# Designing a nanobody against an MCM7-like protein

The target is a metazoan DNA replication licensing factor MCM7-like protein, possibly a single domain of it.

Target sequence: MGYLCPLHAVEMALLRLADVVAKEYVNEAMRLMEMSKASLTEDETETRTVNPVDAIYGIIKELAGNASSVKLSDAQQRCLTKGFTPDQFDACLGEYEDLNVWQINSNRTTIIFVQ

Starting nanobody, numbered sequentially along the chain: QVQLVESGGGSVQAGGSLRLSCAASGNTKSIKGYGWFRQAPGKEREGVAALYKYSGTQYYADSVKGRFTVSLDNAKNTVYLQMNSLKPEDTALYYCAANNRSSSSGSLSEEAYDYWGQGTQVTVSA

The predicted pose of the binder on its target:
């Protein structure tokens, strides 16, 4: 831990703010997308209107976190544990691959997010 | 419009193996799942194996579990049925099937499938 002079402290704060604003913008867009999906799955009053495919997308995004990929078997197990069917899981994989949100590798072991 | 062509059928002694192939052509991008079915003379057609296109999850009839394996080469749009430890009761006309409906992708029910091949005969002698 070094000393920061007043000018360095201001410069470091501005760099953090720019980084936070950039991350916040991306995180806010992702949060709104995930909250739109999650509001179909998390609110008891909205469970009856939930689109299963979009709910599964939210689960997979949550499982991946910041990672660029997630293990397909882990994603499927998580979705089955939450009461979704294999049909619904496969539909999510296909619909979002068609939207170019992710690619499924040739071995069908990994969901790879498209940046 | 999807076309399915089976191959690899034939005659084999009990205990033997065969590998069936099903080549898909046409609008193969619309396919969501594949199935293998069989019909013995005088019997209803029954589901043997099914495969989800995207997850790769497989389902099998109880009568073939552990002996048959379904697989997909998505680059070639070709689904396979590896049949091991064949028995005389496996004698049937084998059909490849495909569907474009996500809610029925891995079904052993023939009503879930939109496209059908002409079938390939498998005969297992004692």
């Amino acid at each position: 831990m070094g000393y920061l002079c007043p000018l360095h402290a201001v410069e470091m704060a501005l760099l953090r703010l720019a980084d936070v604003v950039a991350k916040e913008y991306v995180n806010e867009a992702m949060r709104l997308m995930e909250m739109s999906k999650a509001s179909l799955t998390e609110d008891e009053t909205e469970t009856r209107t939930v689109n299963p495919v979009d709910a599964i997308y939210g689960i997979i995004k949550e499982l991946a976190g910041n990672a660029s990929s997630v293990k397909l078997s882990d994603a499927q197990q998580r979705c089955l544990t939450k009461g979704f069917t294999p049909d619904q899981f496969d539909a999510c994989l296909g619909e979002y691959e068609d939207l170019n949100v992710w690619q499924i590798n040739s071995n069908r072991t990994t969901i790879i997010f498209v940046q | 419009q999807v076309q399915l062509v089976e191959s690899g059928g034939g005659s084999v002694q009990a205990g033997g193996s065969l590998r069936l192939s099903c080549a898909a052509s046409g609008n193969t991008k619309s396919i969501k799942g594949y199935g293998w079915f069989r019909q013995a003379p005088g019997k209803e057609r029954e589901g043997v194996a099914a495969l989800y296109k995207y997850s790769g999850t497989q389902y099998y009839a109880d009568s073939v579990k552990g002996r048959f394996t379904v697989s997909l080469d998505n680059a070639k749009n070709t689904v396979y049925l590896q049949m091991n430890s064949l028995k005389p009761e496996d004698t049937a006309l084998y059909y490849c099937a495909a569907n474009n409906r996500s809610s029925s992708s891995g079904s052993l029910s023939e009503e879930a499938y939109d496209y059908w091949g002409q079938g390939t005969q498998v005969t297992v002698s004692a």

All structures and binding effects described here are computed rather than measured, so they may be mistaken.

## CDR3 and position 52 of CDR2

What does Ser107→Tyr do to the starting nanobody? Ser107 lies in the binder's CDR3 loop and has no lasting contact with the target.

Prediction: The candidate comes out behind its parent, the best design so far, and the mutation is dropped. Tyr107 finds no stable partner on the target either, so the contacts do not explain the loss.

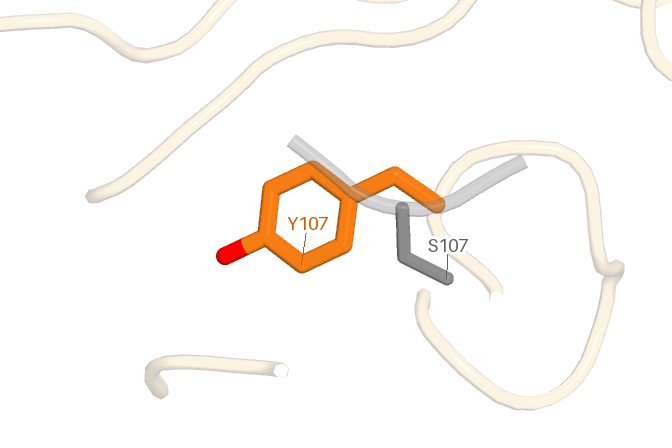
Ser107→Tyr, with the old side chain in gray and the new one in orange; target residues, blue in the close-ups, are too distant to appear here. Dashes in these pictures mark polar contacts in a single prediction; the text counts only contacts that most of the models share.

How does Tyr52→Lys fare in CDR2? The binder's Tyr52 rests against the target's Pro86, Asp87 and Asp90, and hydrogen-bonds to both the side chain and the backbone of Asp87.

Prediction: Predicted affinity is much lower, and Tyr52 stays. The candidate cannot be placed reliably on the target. A positive charge beside two aspartates looks attractive on paper, but a flexible, charged lysine may be a poor substitute for the ring's packing surface.

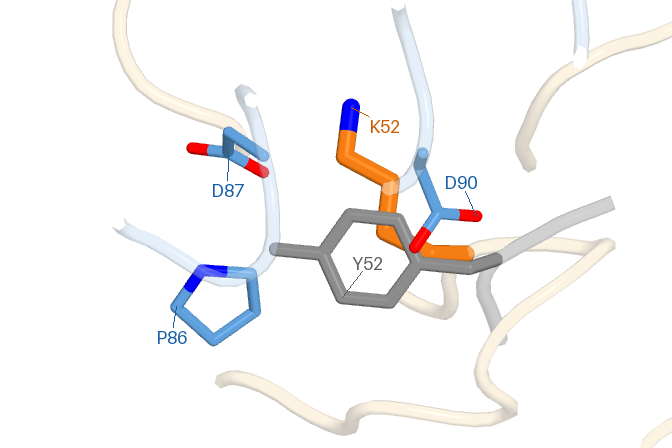
Tyr52→Lys beside the target's Pro86, Asp87 and Asp90.

What follows from Gly106→Arg? This glycine in the binder's CDR3 makes no consistent contact with the target.

Prediction: This candidate falls far behind the parent and is set aside. With no dependable bound structure, there are no new contacts to interpret. The loop may need glycine's flexibility, or it may lack room for arginine.

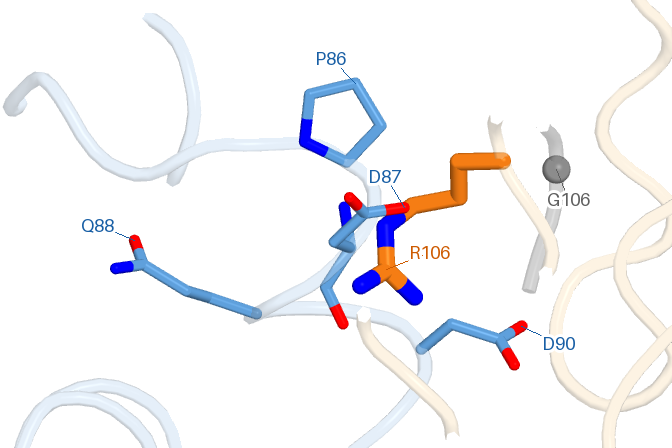
Gly106→Arg laid onto the parent's pose, near the target's Pro86, Asp87, Gln88 and Asp90.

Where does Tyr52→Leu leave the binder? The tyrosine being replaced lies against the target's Pro86, Asp87 and Asp90 and forms hydrogen bonds with Asp87.

Prediction: Predicted affinity is higher, and the Leu52 candidate becomes the parent. Leucine keeps the packing against Pro86 and Asp90 while giving up the hydrogen bonds to Asp87, which therefore seem dispensable. A compact hydrophobic side chain probably suits the nonpolar ring of Pro86, and exposed hydrogen bonds often add little because water competes for them.

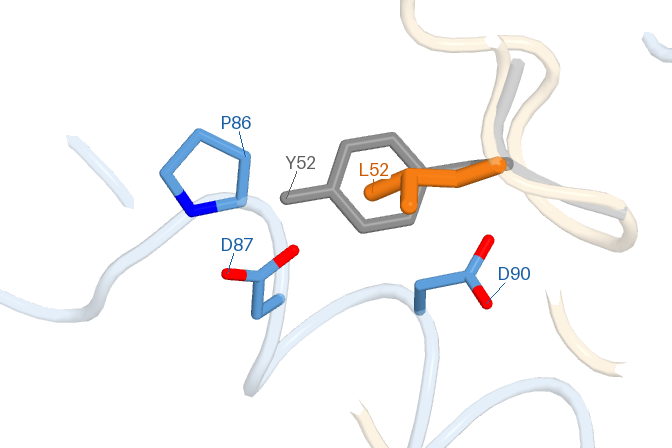
Tyr52→Leu with the target's Pro86, Asp87 and Asp90.

## The CDR2 tip and position 107 of CDR3

What is the effect of Tyr54→Ile on the Leu52 parent? The binder's Tyr54 lies along a target helix, touching Asp90, Leu93 and Gly94, while its backbone hydrogen-bonds to Asp90.

Prediction: The candidate comes out far behind, so Tyr54 is kept. Ile54 still touches Asp90 and Leu93, but the Gly94 contact and the backbone hydrogen bond disappear. A new contact between the binder's Thr57 and the target's Pro86 does not compensate. Glycine leaves a shallow patch on a helix, which a flat ring probably covers better than a short, branched side chain can.

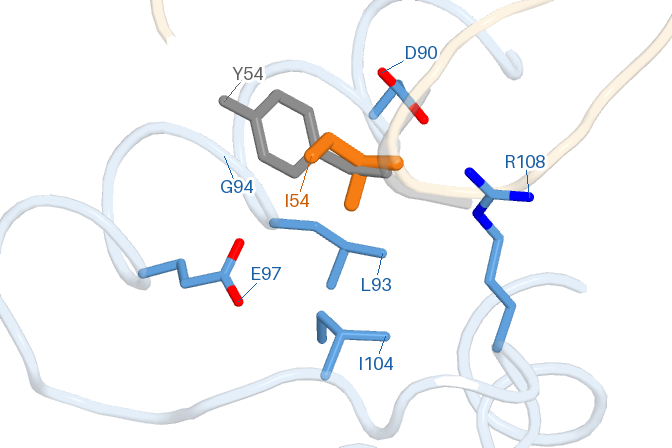
Tyr54→Ile among the target's Asp90, Leu93, Gly94, Glu97, Ile104 and Arg108.

How does Ser107→Ala compare with the parent? With Leu52 in place, this CDR3 serine just grazes the target's Asp87.

Prediction: Predicted affinity is essentially unchanged, and the parent keeps Ser107. Ala107 has no persistent contact, although the backbone of the binder's framework residue Leu72 gains a hydrogen bond to the target's Arg108. The serine hydroxyl seems to matter little. Together with the tyrosine result, this suggests that position 107 accommodates small residues more easily than a bulky one.

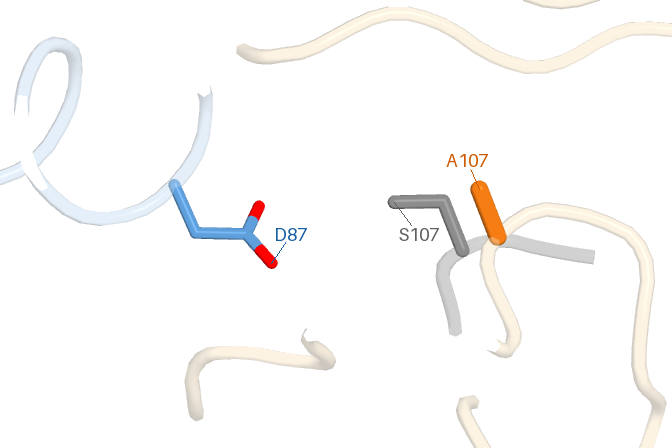
Ser107→Ala near the target's Asp87.

## CDR2 around the target's Gln76, Pro86 and Asp90

What happens with Thr57→Ser? The binder's Thr57 forms a hydrogen bond with the target's Gln76.

Prediction: There is a large drop in predicted affinity, and the mutation is discarded. Ser57 still hydrogen-bonds to Gln76, so the contacts do not account for the difference. One possibility is that threonine's methyl group supplies useful nonpolar bulk or steadies the loop.

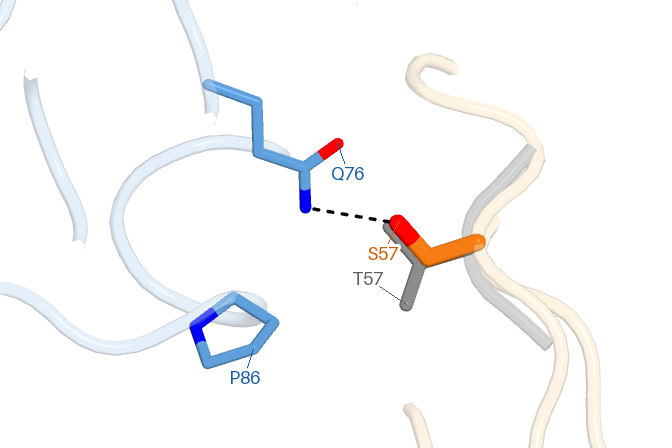
Thr57→Ser beside the target's Gln76 and Pro86.

How does the binder respond to Ser55→Leu? Its Ser55 sits against the target's Phe89 and hydrogen-bonds to Asp90 through both backbone and side chain.

Prediction: The candidate trails the parent by a wide margin, and serine stays. No trustworthy binding arrangement emerges. Leucine has no hydroxyl to offer Asp90 and is probably too large for the space beside Phe89.

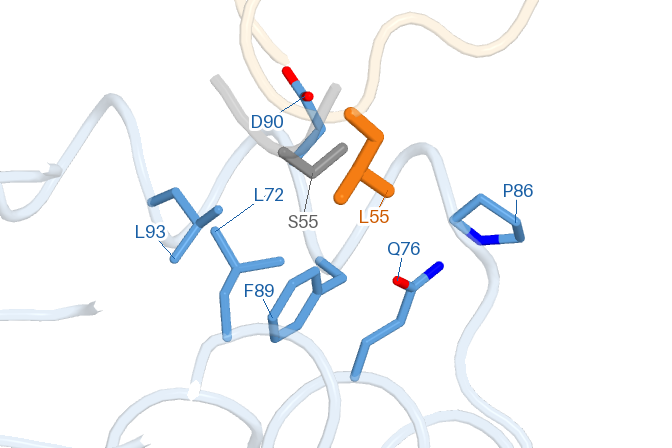
Ser55→Leu with nearby target residues, including Pro86, Phe89, Asp90 and Leu93.

What does Leu52→Met change? The parent's Leu52 packs against the target's Pro86 and Asp90.

Prediction: Predicted affinity is lower, so leucine remains. Met52 touches Pro86 and Asp90 and also reaches Asp87, showing that an extra contact need not help. Methionine is hydrophobic too, but its more flexible chain may cost more to hold in place than leucine's.

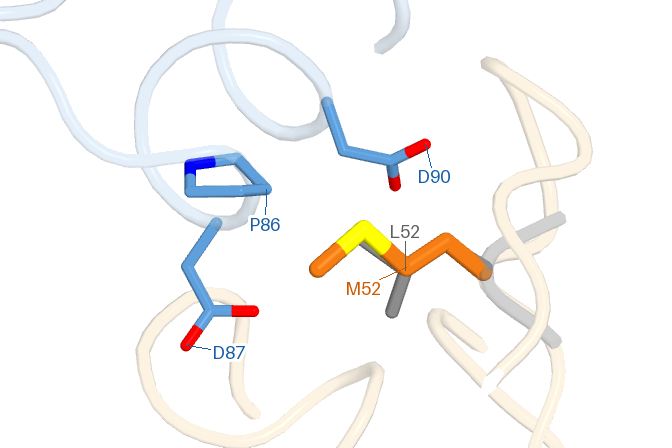
Leu52→Met against the target's Pro86, Asp87 and Asp90.

What comes of the polar swap Ser55→Asn? The binder's serine touches the target's Phe89 and holds Asp90 with backbone and side-chain hydrogen bonds.

Prediction: Asparagine comes out far behind in the prediction and is not adopted. The complex is too uncertain for its contacts to be read. Since both leucine and asparagine do badly here, the position probably depends on serine's small size and the placement of its hydroxyl, and polarity alone seems insufficient.

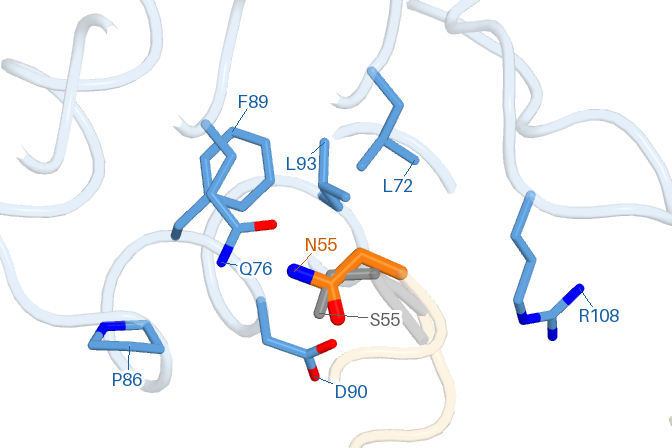
Ser55→Asn laid onto the parent's pose, with target residues including Gln76, Phe89, Asp90 and Leu93.

How does Thr57→Tyr turn out? In the parent, Thr57 meets the target through its hydrogen bond to Gln76.

Prediction: The candidate comes out ahead, giving a new parent with Leu52 and Tyr57. The hydrogen bond is gone, and Tyr57 instead packs against the target's Gln76 and Pro86. Aromatic rings often sit well on proline. The order of tyrosine above threonine above serine suggests that covering this surface matters more than hydrogen-bonding to Gln76.

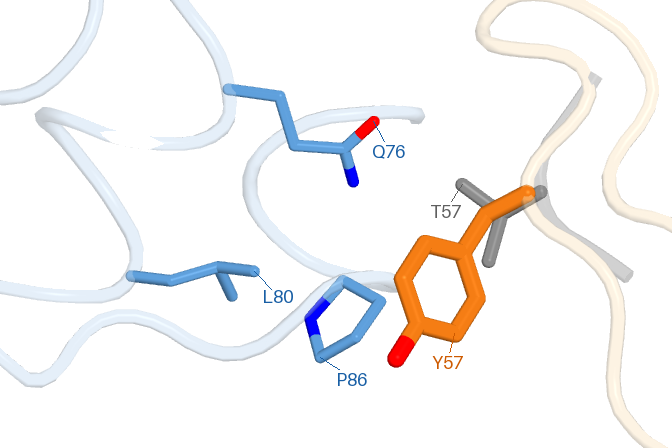
Thr57→Tyr with the target's Gln76, Leu80 and Pro86.

What does Leu52→Asp do to this parent? Alongside Tyr57, the binder's Leu52 touches the target's Pro86, Asp87 and Asp90.

Prediction: Predicted affinity is far lower, and Leu52 is retained. The candidate has no convincing position on the target. Aspartate removes hydrophobic surface and would put a negative charge near Asp87 and Asp90, making repulsion likely. Lysine also did badly here in the starting design, so neither charge appears welcome.

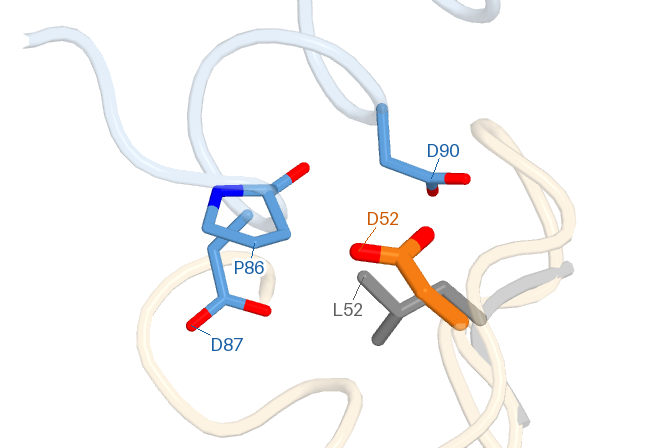
Leu52→Asp laid onto the parent's pose, beside the target's Pro86, Asp87 and Asp90.

What is the result of Gly56→Thr? The binder's Gly56 only brushes the target's Asp90 and Arg108.

Prediction: This candidate lands far behind, leaving glycine in place. Its bound structure cannot be modelled with confidence. Glycine can adopt backbone angles that threonine resists, so it may shape the turn that presents the binder's Tyr54 and Ser55. A residue can matter even when it contributes little direct contact.

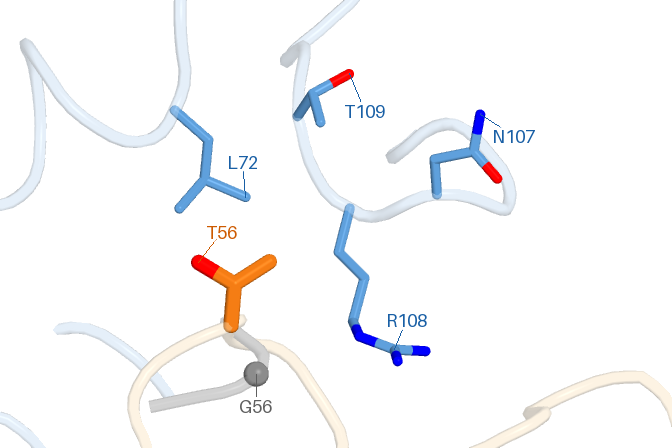
Gly56→Thr laid onto the parent's pose, near the target's Leu72, Asn107, Arg108 and Thr109.

How does Ser55→Leu fare now that the parent carries Tyr57? Here the binder's Ser55 packs against the target's Phe89 and Asp90, with its backbone and side chain still hydrogen-bonded to Asp90.

Prediction: Once again predicted affinity is much lower, and the parent stands. As before, no reliable complex is obtained. The added packing at position 57 apparently cannot make up for losing a small hydrogen-bonding residue at 55.

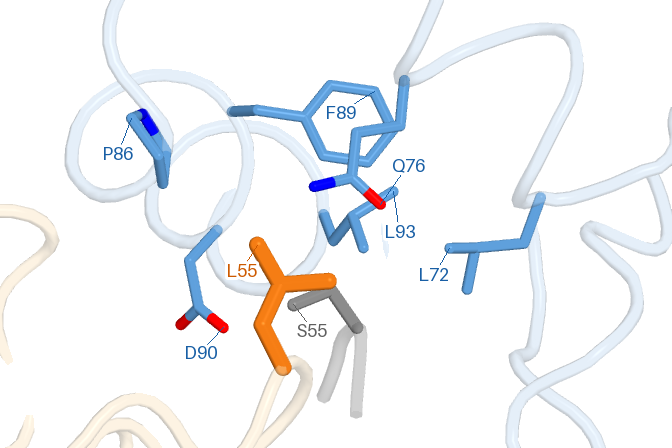
Ser55→Leu in the Tyr57 parent, with target residues including Pro86, Phe89, Asp90 and Leu93.

## Position 102 of CDR3

What does Ser102→Tyr do? The binder's Ser102 has no sustained contact with the target.

Prediction: Predicted affinity is higher, and the mutation is carried forward. Tyr102 packs against the target's Asp87, Asp90 and Ala91, and hydrogen-bonds to Asp90 and to the backbone of Ala91. Meanwhile, the binder's Leu52 loses its contact with Asp87. Tyrosine probably spans a gap that serine cannot, bringing CDR3 onto the helix that CDR2 already engages.

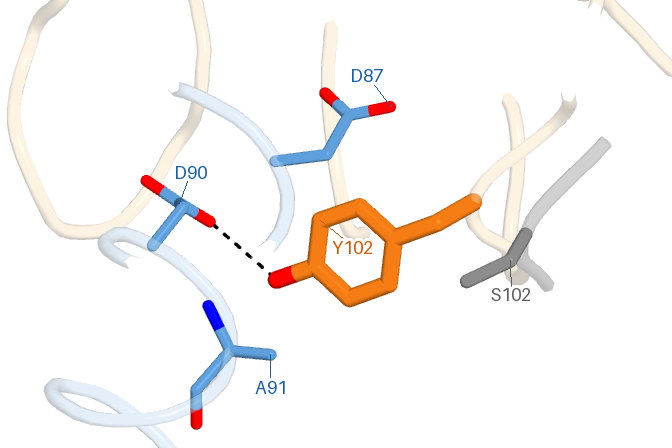
Ser102→Tyr with the target's Asp87, Asp90 and Ala91.

## The whole interface

The best design combines Tyr52→Leu, Thr57→Tyr and Ser102→Tyr. It comes out far ahead of the starting nanobody in the prediction, and its interface is modelled with confidence.

Final sequence: QVQLVESGGGSVQAGGSLRLSCAASGNTKSIKGYGWFRQAPGKEREGVAALLKYSGYQYYADSVKGRFTVSLDNAKNTVYLQMNSLKPEDTALYYCAANNRYSSSGSLSEEAYDYWGQGTQVTVSA

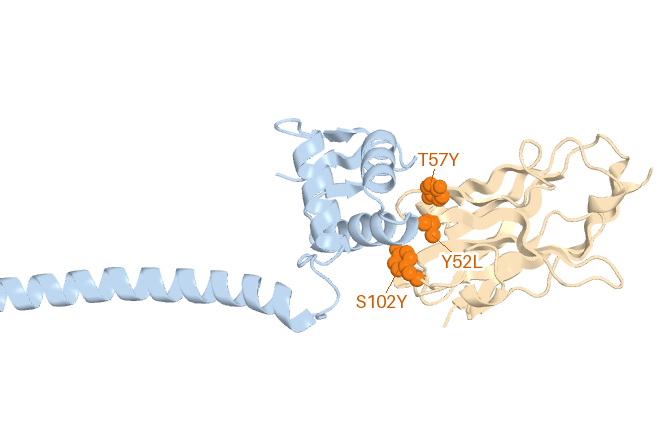
The final complex, with the target in pale blue, the binder in pale orange and the side chains that differ from the start as orange spheres.

The predictions favor a binder that covers the target's helical surface from Pro86 to Gly94, centered on Asp90. That aspartate receives hydrogen bonds from the binder's Tyr54 backbone, Ser55 and Tyr102. The preferred residues are tyrosine at 54 to lie over the target's Leu93 and Gly94, a small serine at 55 beside Phe89, and tyrosine at 102 to reach Asp87 and Ala91.

Around the target's Pro86, the predictions favor packing: a compact, hydrophobic leucine at binder position 52 and an aromatic ring at 57 that also covers Gln76. In the final model, the binder's framework Leu72 adds packing and a backbone hydrogen bond with the target's Arg108, though no candidate tests its importance.

The binder changes that the predictions disfavor are a charge or a flexible methionine at 52, isoleucine in place of the ring at 54, larger residues at 55, and trimming 57 to serine. They also support keeping Gly56, Gly106 and a small residue at 107. Added bulk appears to help where it reaches the target's surface while leaving the hydrogen bonds to Asp90 intact.